Nanobody variants against 12655_t:CDS:1

The target is 12655_t:CDS:1 from Funneliformis, possibly one domain of it: MKVQIILLFFIAYLASESYAKQCKISCKGKNVHEIGGSGSGCYGLDPSDPFRSCEASTPGTSYEFFDDFGCKGSVVRSGQDFVVFRPPPVKAKSVKISCP

The starting nanobody, numbered sequentially along the chain: QVQLVESGGGSVQAGGSLRLSCAASGNISSLFLVGWFRQAPGKEREGVAALLIKYSYTYYADSVKGRFTVSLDNAKNTVYLQMNSLKPEDTALYYCAAAGPRFPFNWNSPGSYDYWGQGTQVTVSA

Here is the predicted structure of the unmutated complex.
Amino acid sequence: MKVQIILLFFIAYLASESYAKQCKISCKGKNVHEIGGSGSGCYGLDPSDPFRSCEASTPGTSYEFFDDFGCKGSVVRSGQDFVVFRPPPVKAKSVKISCP
Amino acid sequence: QVQLVESGGGSVQAGGSLRLSCAASGNISSLFLVGWFRQAPGKEREGVAALLIKYSYTYYADSVKGRFTVSLDNAKNTVYLQMNSLKPEDTALYYCAAAGPRFPFNWNSPGSYDYWGQGTQVTVSA
Repeated sequence: MKVQIILLFFIAYLASESYAKQCKISCKGKNVHEIGGSGSGCYGLDPSDPFRSCEASTPGTSYEFFDDFGCKGSVVRSGQDFVVFRPPPVKAKSVKISCP
Repeated sequence: QVQLVESGGGSVQAGGSLRLSCAASGNISSLFLVGWFRQAPGKEREGVAALLIKYSYTYYADSVKGRFTVSLDNAKNTVYLQMNSLKPEDTALYYCAAAGPRFPFNWNSPGSYDYWGQGTQVTVSA
């Protein structure tokens, strides 16, 4: 009984660590760009390679693209999991990635 | 190829000000991102402020917004961190860091930086 309770806390702790693990999105412009890997956060982008699609590594990952650095200004696009964007391709200076 | 040397650290009472300098051995305007990190004893190194050079864009940790200002003097090849309204919680070893062009980047992640200085101590007494 005590061992099972400890194991359940350990499993829950490991599951928590998995959710806090890196989640990434792979976005395709002319090149493929992997973004993220440090958990939820704001990532700076080069707007010179606009994205036509993005795919998340972990189900439930969402992303918001901004027209300024630091996840400031206006959200120009958003998505979750896998998205093929309607034209024009997403030209952004930053993206906010939210891991599940 | 780039060497960074911090200076301007010291001891100050709470509410005081200090200005840190980071002198670069190479042409700092050819770099992409320059930032300040700090590490208090027993804690992980954390991002404080950064400057995205090409765009003159600045980043600040929430804990220092409104109190600290990062700036660049191209003529002196030097980055500054003006620290005002200092608190005991600001006590730490402060590092200058720099990176060449890379995208994507995360300004407050140490892994985003290629070059590091030796650090300068800032101590804020109550």

All structures and effects on binding described here are computed, and none is measured.

1. Taken alone, the F105Y variant is predicted to bind the target less tightly than the template, which at this point is the starting design. Binder Phe105, in CDR3, lies against Gly44 of a target strand and forms a backbone-to-backbone hydrogen bond with it. Tyrosine adds only a hydroxyl, yet the variant cannot be placed reliably on the target, so the contacts offer no explanation. Phe105 stays.

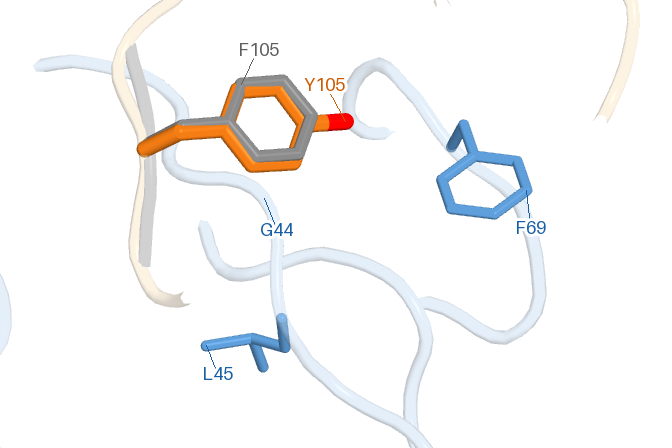
F105Y near target Gly44, Leu45 and Phe69, with the old side chain gray, the new one orange and the target's residues blue. In every panel, a dashed line is a polar contact in that particular model; only those that persist from model to model count as bonds in the text.

2. If L31I and F103Y were made together, binding would probably be compromised. Binder Leu31, in CDR1, has no consistent contact with the target, while Phe103, in CDR3, rests on target Gly44, Leu45 and Asp46. The variant's position on the target is uncertain, and this pair alone cannot show which change is responsible. Neither is kept.

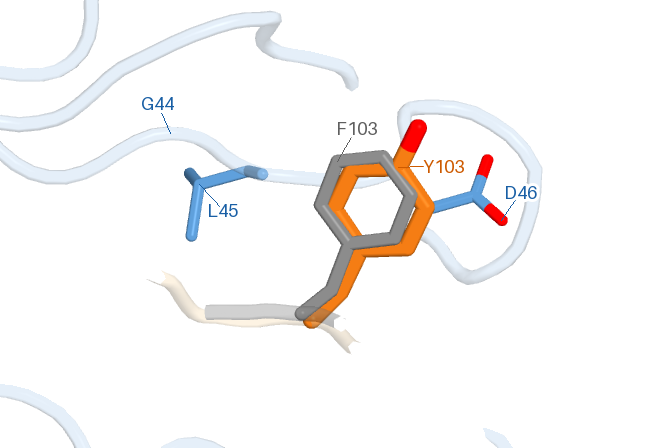
F103Y with target Gly44, Leu45 and Asp46.

3. Benchmarked against the template, the F103Y variant ranks lower for predicted binding. The change at binder position 103 is therefore unfavorable even without L31I. No dependable model of the complex emerges. One possibility is that a hydroxyl is poorly accommodated where the phenyl ring meets target Gly44, Leu45 and Asp46, since burying a polar group without a partner is costly. The template is unchanged.

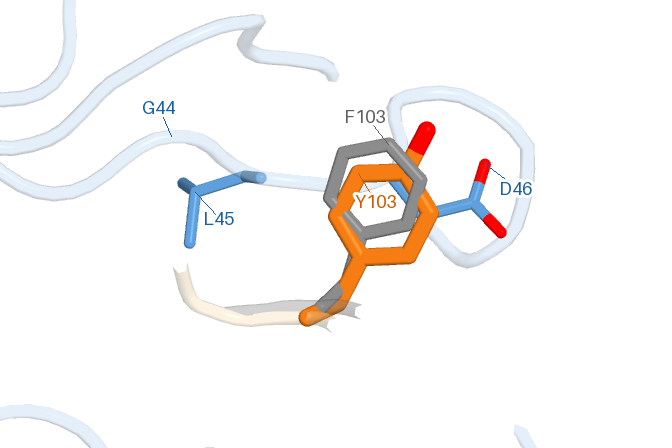
F103Y beside target Gly44, Leu45 and Asp46.

4. Engineered into the template, the Y57E change is expected to loosen binding. Binder Tyr57, in CDR2, covers Phe69 and Gly70 in a target loop and hydrogen bonds to the Phe69 backbone. Glutamate replaces a broad aromatic surface with a smaller, negatively charged group, plausibly a poor neighbor for a phenyl ring. Its own contacts are unknown because the binding geometry is unresolved. Tyr57 is retained.

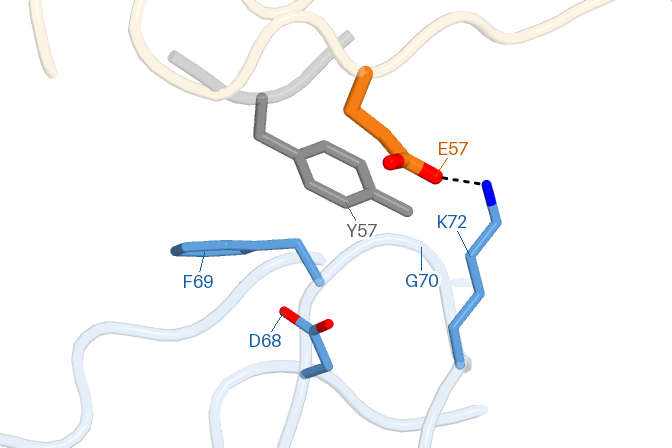
Y57E with target Asp68, Phe69, Gly70 and Lys72.

5. Y57R pushes predicted binding downward. Arginine can stack on aromatic rings and donate hydrogen bonds, but here it yields no trustworthy arrangement to compare with that of binder Tyr57 on target Phe69 and Gly70. With both charges disfavored, the likelier issue is the loss of tyrosine's fit against this loop, whatever the sign of the charge. The change is dropped.

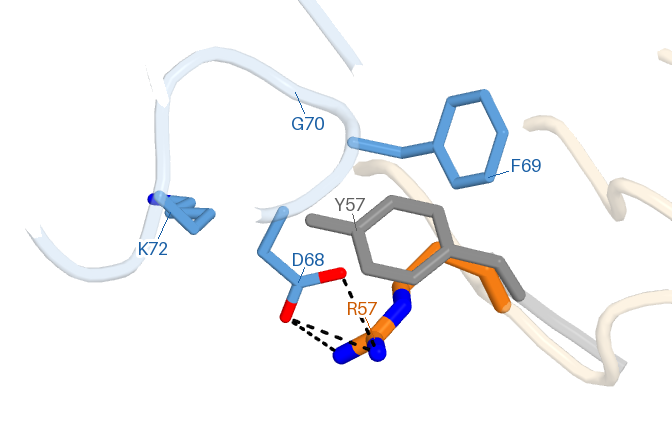
Y57R with target Asp68, Phe69, Gly70 and Lys72.

6. The Y55Q form of the binder is modelled to grip the target about as tightly as the template. Binder Tyr55, in CDR2, leans on target Phe69, and glutamine does the same. In this arrangement the position seems to supply a simple surface contact that does not require a ring. With no gain, Tyr55 stays.

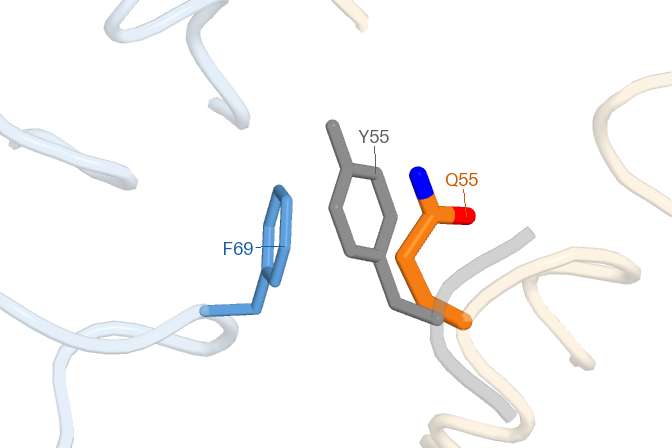
Y55Q next to target Phe69.

7. The variant combining Y57W and F105M is predicted to bind less tightly than the template. It alters both sides of the interface, putting a larger ring where binder Tyr57 meets target Phe69 and Gly70, and a flexible chain where binder Phe105 meets target Gly44. The complex is too uncertain to read contacts from, and the loss cannot be assigned to either change. Both are discarded.

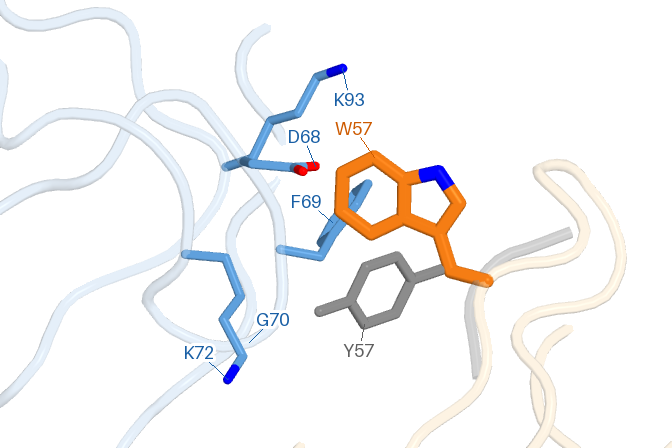
Y57W, with the variant laid onto the earlier design's pose, near target Asp68, Phe69, Gly70, Lys72 and Lys93.

8. If F103S and P104S were both made, binding would probably be improved. Binder residue 103 trades its packing on target Gly44, Leu45 and Asp46 for contact and a hydrogen bond with target His33, plus a backbone-to-backbone hydrogen bond with Asp46. Binder Ser104 touches target Ile35, as the proline did. Elsewhere, binder Phe32 in CDR1 and Tyr55 both come to lie against Asp46, and Tyr55 hydrogen bonds to it, while Tyr57 gives up its bond to the target Phe69 backbone. These wider shifts suggest that the binder reseats itself, perhaps because removing proline frees the CDR3 backbone, although the two changes are not separated here. This variant becomes the template.

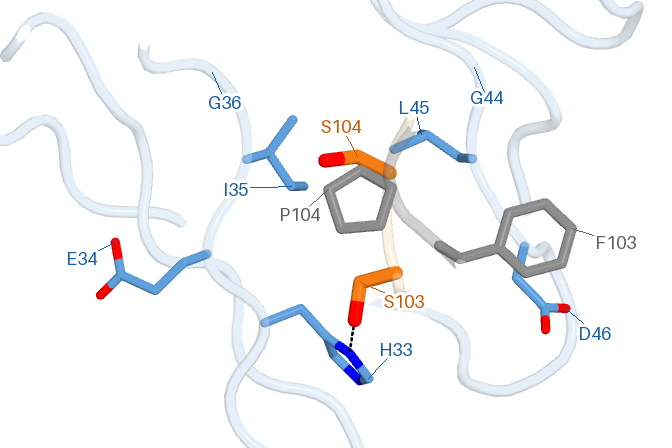
F103S and P104S with target His33, Glu34, Ile35, Gly36, Gly44, Leu45 and Asp46.

9. Set against the new template, the S104I variant ranks lower for predicted binding. Binder Ser104 sits against target Ile35, so a hydrophobic replacement might look like a natural match. However, isoleucine is bulkier and branches close to the backbone, which may crowd the loop against the target strand. This is an inference, as the variant has no well-defined placement. Ser104 is kept.

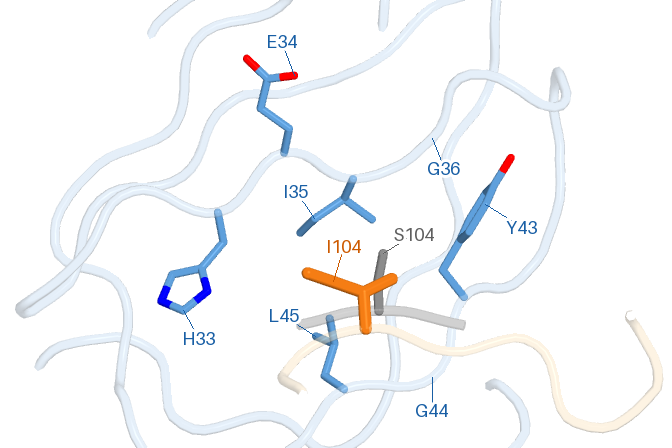
S104I with target His33, Glu34, Ile35, Gly36, Tyr43, Gly44 and Leu45.

10. Introduced into the template, Y55H is expected to loosen binding. Binder Tyr55 now spans target Asp46, Pro47 and Phe69 and hydrogen bonds to Asp46. Histidine keeps only the Phe69 contact, apparently being too short to bridge the two target loops. Glutamine was tolerated here when Phe69 was the only partner, so the position seems to have become more demanding since CDR3 changed. Tyr55 remains.

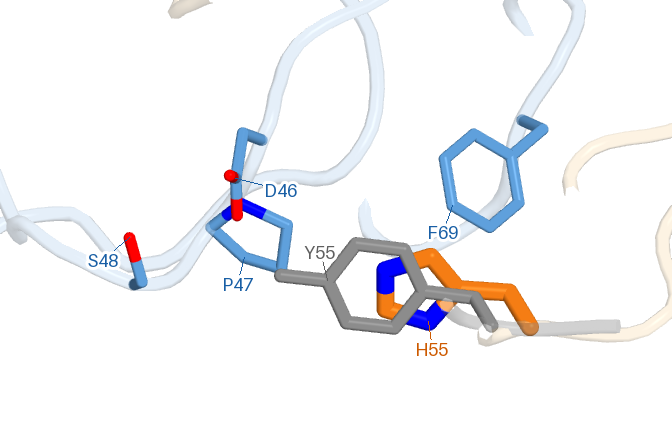
Y55H with target Asp46, Pro47, Ser48 and Phe69.

11. Together, Y55W and S103A push predicted binding downward. Each removes a hydroxyl from a binder residue that hydrogen bonds to the target, Tyr55 to Asp46 and Ser103 to His33, and tryptophan also adds bulk. Either change could matter, but they are made together and the resulting complex is poorly defined. Neither is carried forward.

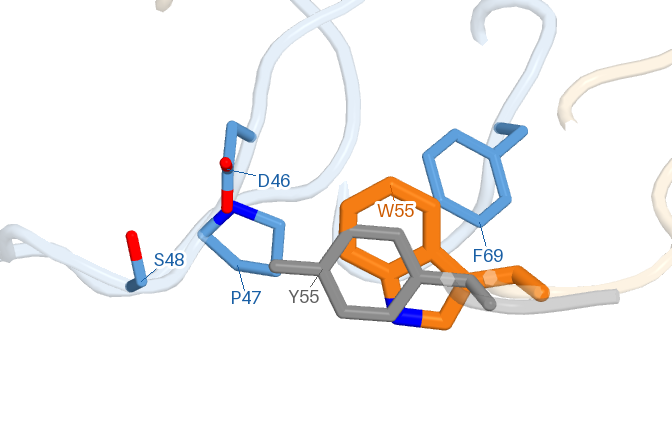
Y55W with target Asp46, Pro47, Ser48 and Phe69.

12. The form of the binder carrying L52I and F105Q is modelled to grip the target far less tightly than the template. Binder Leu52, in CDR2, abuts target Phe69, and Phe105 now lies across both Gly44 and Leu45 of the target while keeping its backbone bond to Gly44. Isoleucine moves the branch point at 52, and glutamine replaces the ring at 105 with a polar chain. Poorer packing at either site is plausible, but there is no reliable structure to distinguish them. The template stands.

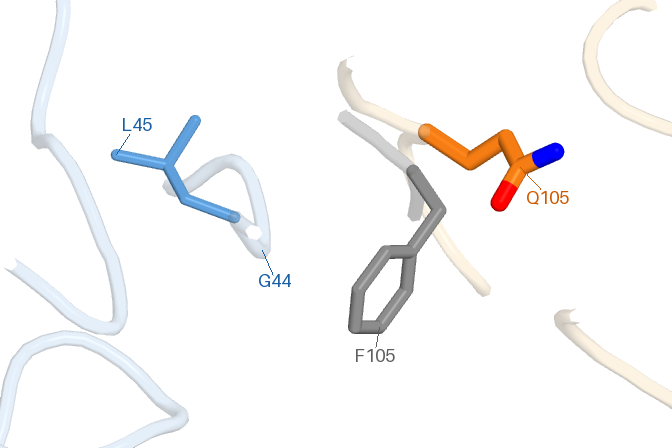
F105Q with target Gly44 and Leu45.

13. The variant with L52M and Y57W is predicted to bind far less tightly than the template. Binder Leu52 and Tyr57 both press on target Phe69, so a longer chain and a larger ring arrive around the same residue and may overcrowd it. The modelling does not settle on a binding mode. Both variants containing Trp57 fare poorly, though neither tests it alone. Leu52 and Tyr57 stay.

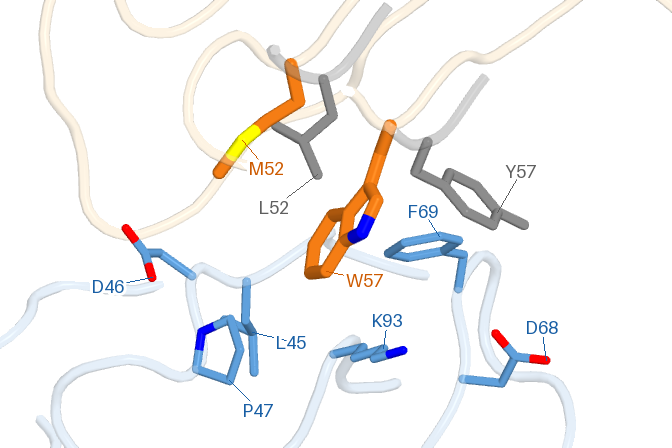
Y57W and L52M with target Leu45, Asp46, Pro47, Asp68, Phe69 and Lys93.

14. If F105Y were made in the present template, binding would probably be greatly improved. Binder Tyr105 keeps the backbone hydrogen bond to target Gly44 and covers Gly44 and Leu45 just as phenylalanine does, so the contacts do not account for the gain. The same change was unfavorable in variant 1, and the only sequence difference between the two backgrounds is the pair of serines at binder positions 103 and 104. The altered CDR3 may present the ring in a way that accommodates its hydroxyl. This variant becomes the template.

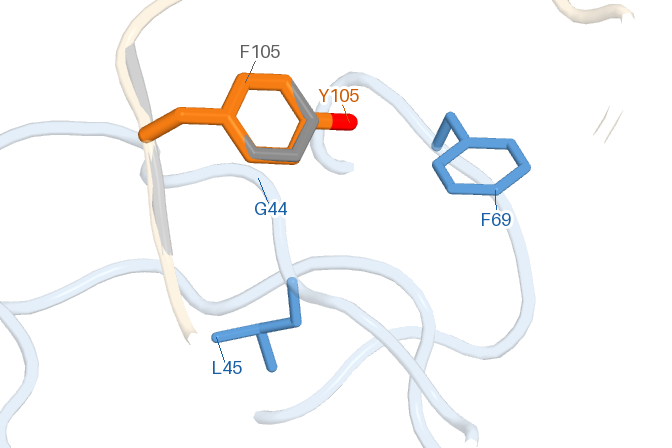
F105Y with target Gly44, Leu45 and Phe69.

15. Benchmarked against this template, the S103F variant ranks higher for predicted binding. Binder residue 103 loses its hydrogen bond to target His33 but keeps the backbone bond to Asp46, and its packing extends from His33 alone to His33, Ile35, Leu45 and Phe51. Filling this largely hydrophobic patch seems worth more than the serine's polar contact. Phenylalanine is the starting residue here, but it now meets a mostly different set of neighbors than the original Gly44, Leu45 and Asp46. The change is adopted into the template.

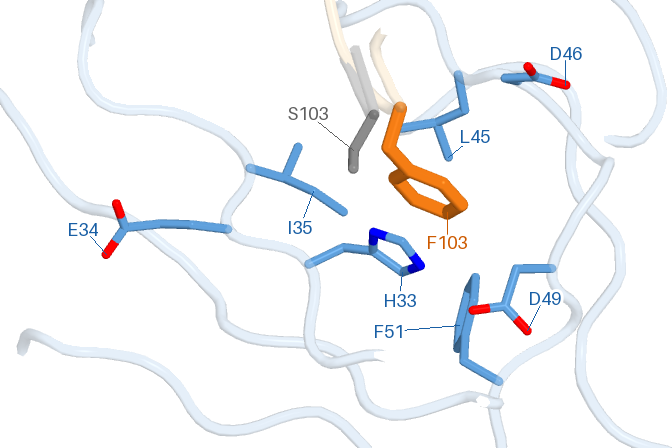
S103F with target His33, Glu34, Ile35, Leu45, Asp46, Asp49 and Phe51.

16. Engineered into the template, Y105L is expected to loosen binding sharply. Binder Leu105 retains the backbone hydrogen bond and the contact with target Gly44 but no longer reaches Leu45, and a new contact between binder Phe103 and target Asp46 does not compensate. The backbone bond alone is apparently insufficient. Glycine leaves an open surface on a strand, which a flat ring probably covers better than a branched chain. Tyr105 is retained.

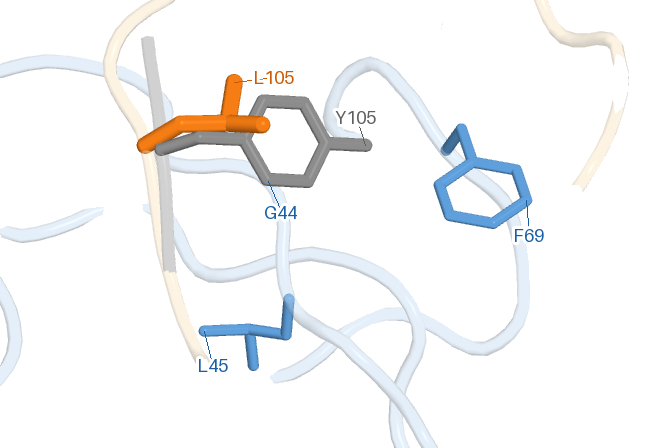
Y105L with target Gly44, Leu45 and Phe69.

17. S104I pushes predicted binding steeply downward. In the current template, binder Ser104 hydrogen bonds to the backbone of target Glu34 as well as touching Ile35. Isoleucine contacts target His33 and Ile35, and binder Phe103 picks up target Asp46, but the Glu34 bond is gone. Isoleucine was also disfavored in variant 9, where the template lacked that bond, so excess bulk may contribute alongside the missing hydroxyl. Ser104 stays.

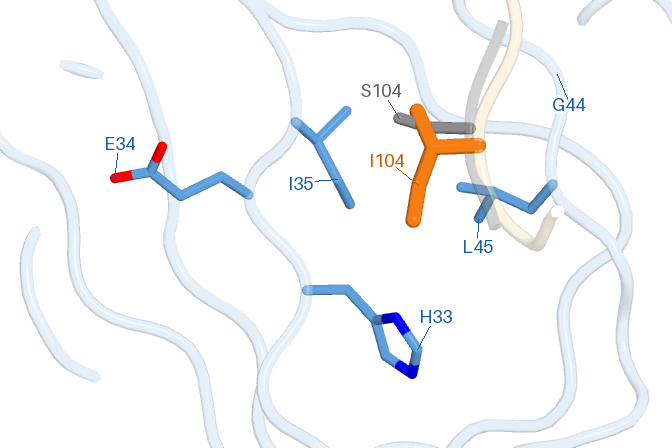
S104I with target His33, Glu34, Ile35, Gly44 and Leu45.

18. The L52M and F103H form of the binder is modelled to grip the target less tightly than the template. Binder Met52 contacts target Phe69 as leucine does. Binder His103 keeps target His33 and the backbone bond to Asp46 but loses Ile35, Leu45 and Phe51, and binder Tyr55 no longer packs against Asp46. The contacts point toward the smaller, more polar ring leaving the hydrophobic patch unfilled, though a contribution from Met52 cannot be excluded. Neither change is kept.

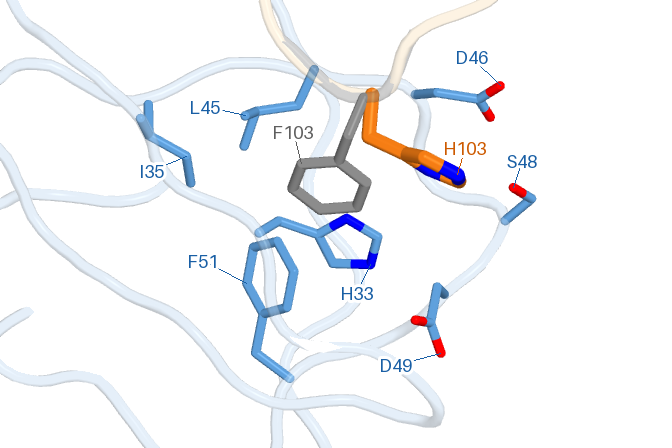
F103H with target His33, Ile35, Leu45, Asp46, Ser48, Asp49 and Phe51.

The best design overall is variant 15: QVQLVESGGGSVQAGGSLRLSCAASGNISSLFLVGWFRQAPGKEREGVAALLIKYSYTYYADSVKGRFTVSLDNAKNTVYLQMNSLKPEDTALYYCAAAGPRFSYNWNSPGSYDYWGQGTQVTVSA

It differs from the start only by P104S and F105Y, is predicted to bind far better, and has a confidently modelled interface.

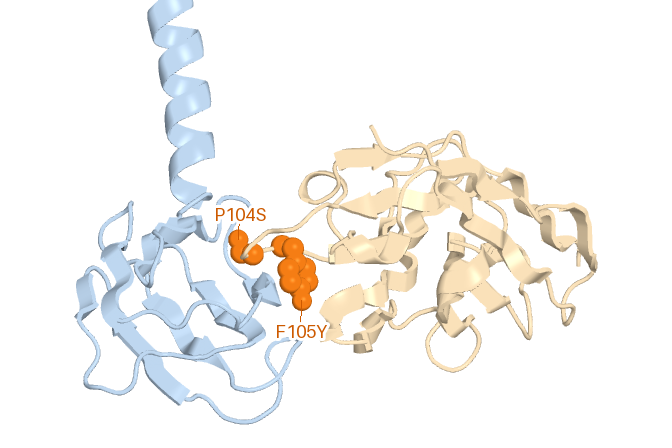
The whole final complex, with the target pale blue, the binder pale orange and the side chains that differ from the start shown as orange spheres.

For this target, the predictions favor a CDR3 that combines backbone hydrogen bonds with two aromatic rings flanking a small polar residue. Binder position 103 does best as phenylalanine, filling the patch formed by target His33, Ile35, Leu45 and Phe51 while its backbone pairs with Asp46. Position 104 favors serine, which fits beside target Ile35 and bonds to the Glu34 backbone. Position 105 favors tyrosine over target Gly44 and Leu45, with a backbone bond to Gly44. These preferences are coupled: Tyr105 is predicted to help in a loop containing Ser104, but to hurt in the original loop with Pro104.

On the other side of the interface, the predictions favor keeping binder Leu52, Tyr55 and Tyr57 around target Phe69. Tyr55 also reaches target Pro47 and hydrogen bonds to Asp46, which binder Phe32 contacts as well. The changes to avoid are a charge at 57, histidine at 55, isoleucine at 104, leucine at 105 and, at least in the starting loop, tyrosine at 103. Tryptophan at 55 or 57, replacements for Leu52, histidine at 103, and methionine or glutamine at 105 also appear only in variants with weaker predicted binding, although none is tested on its own.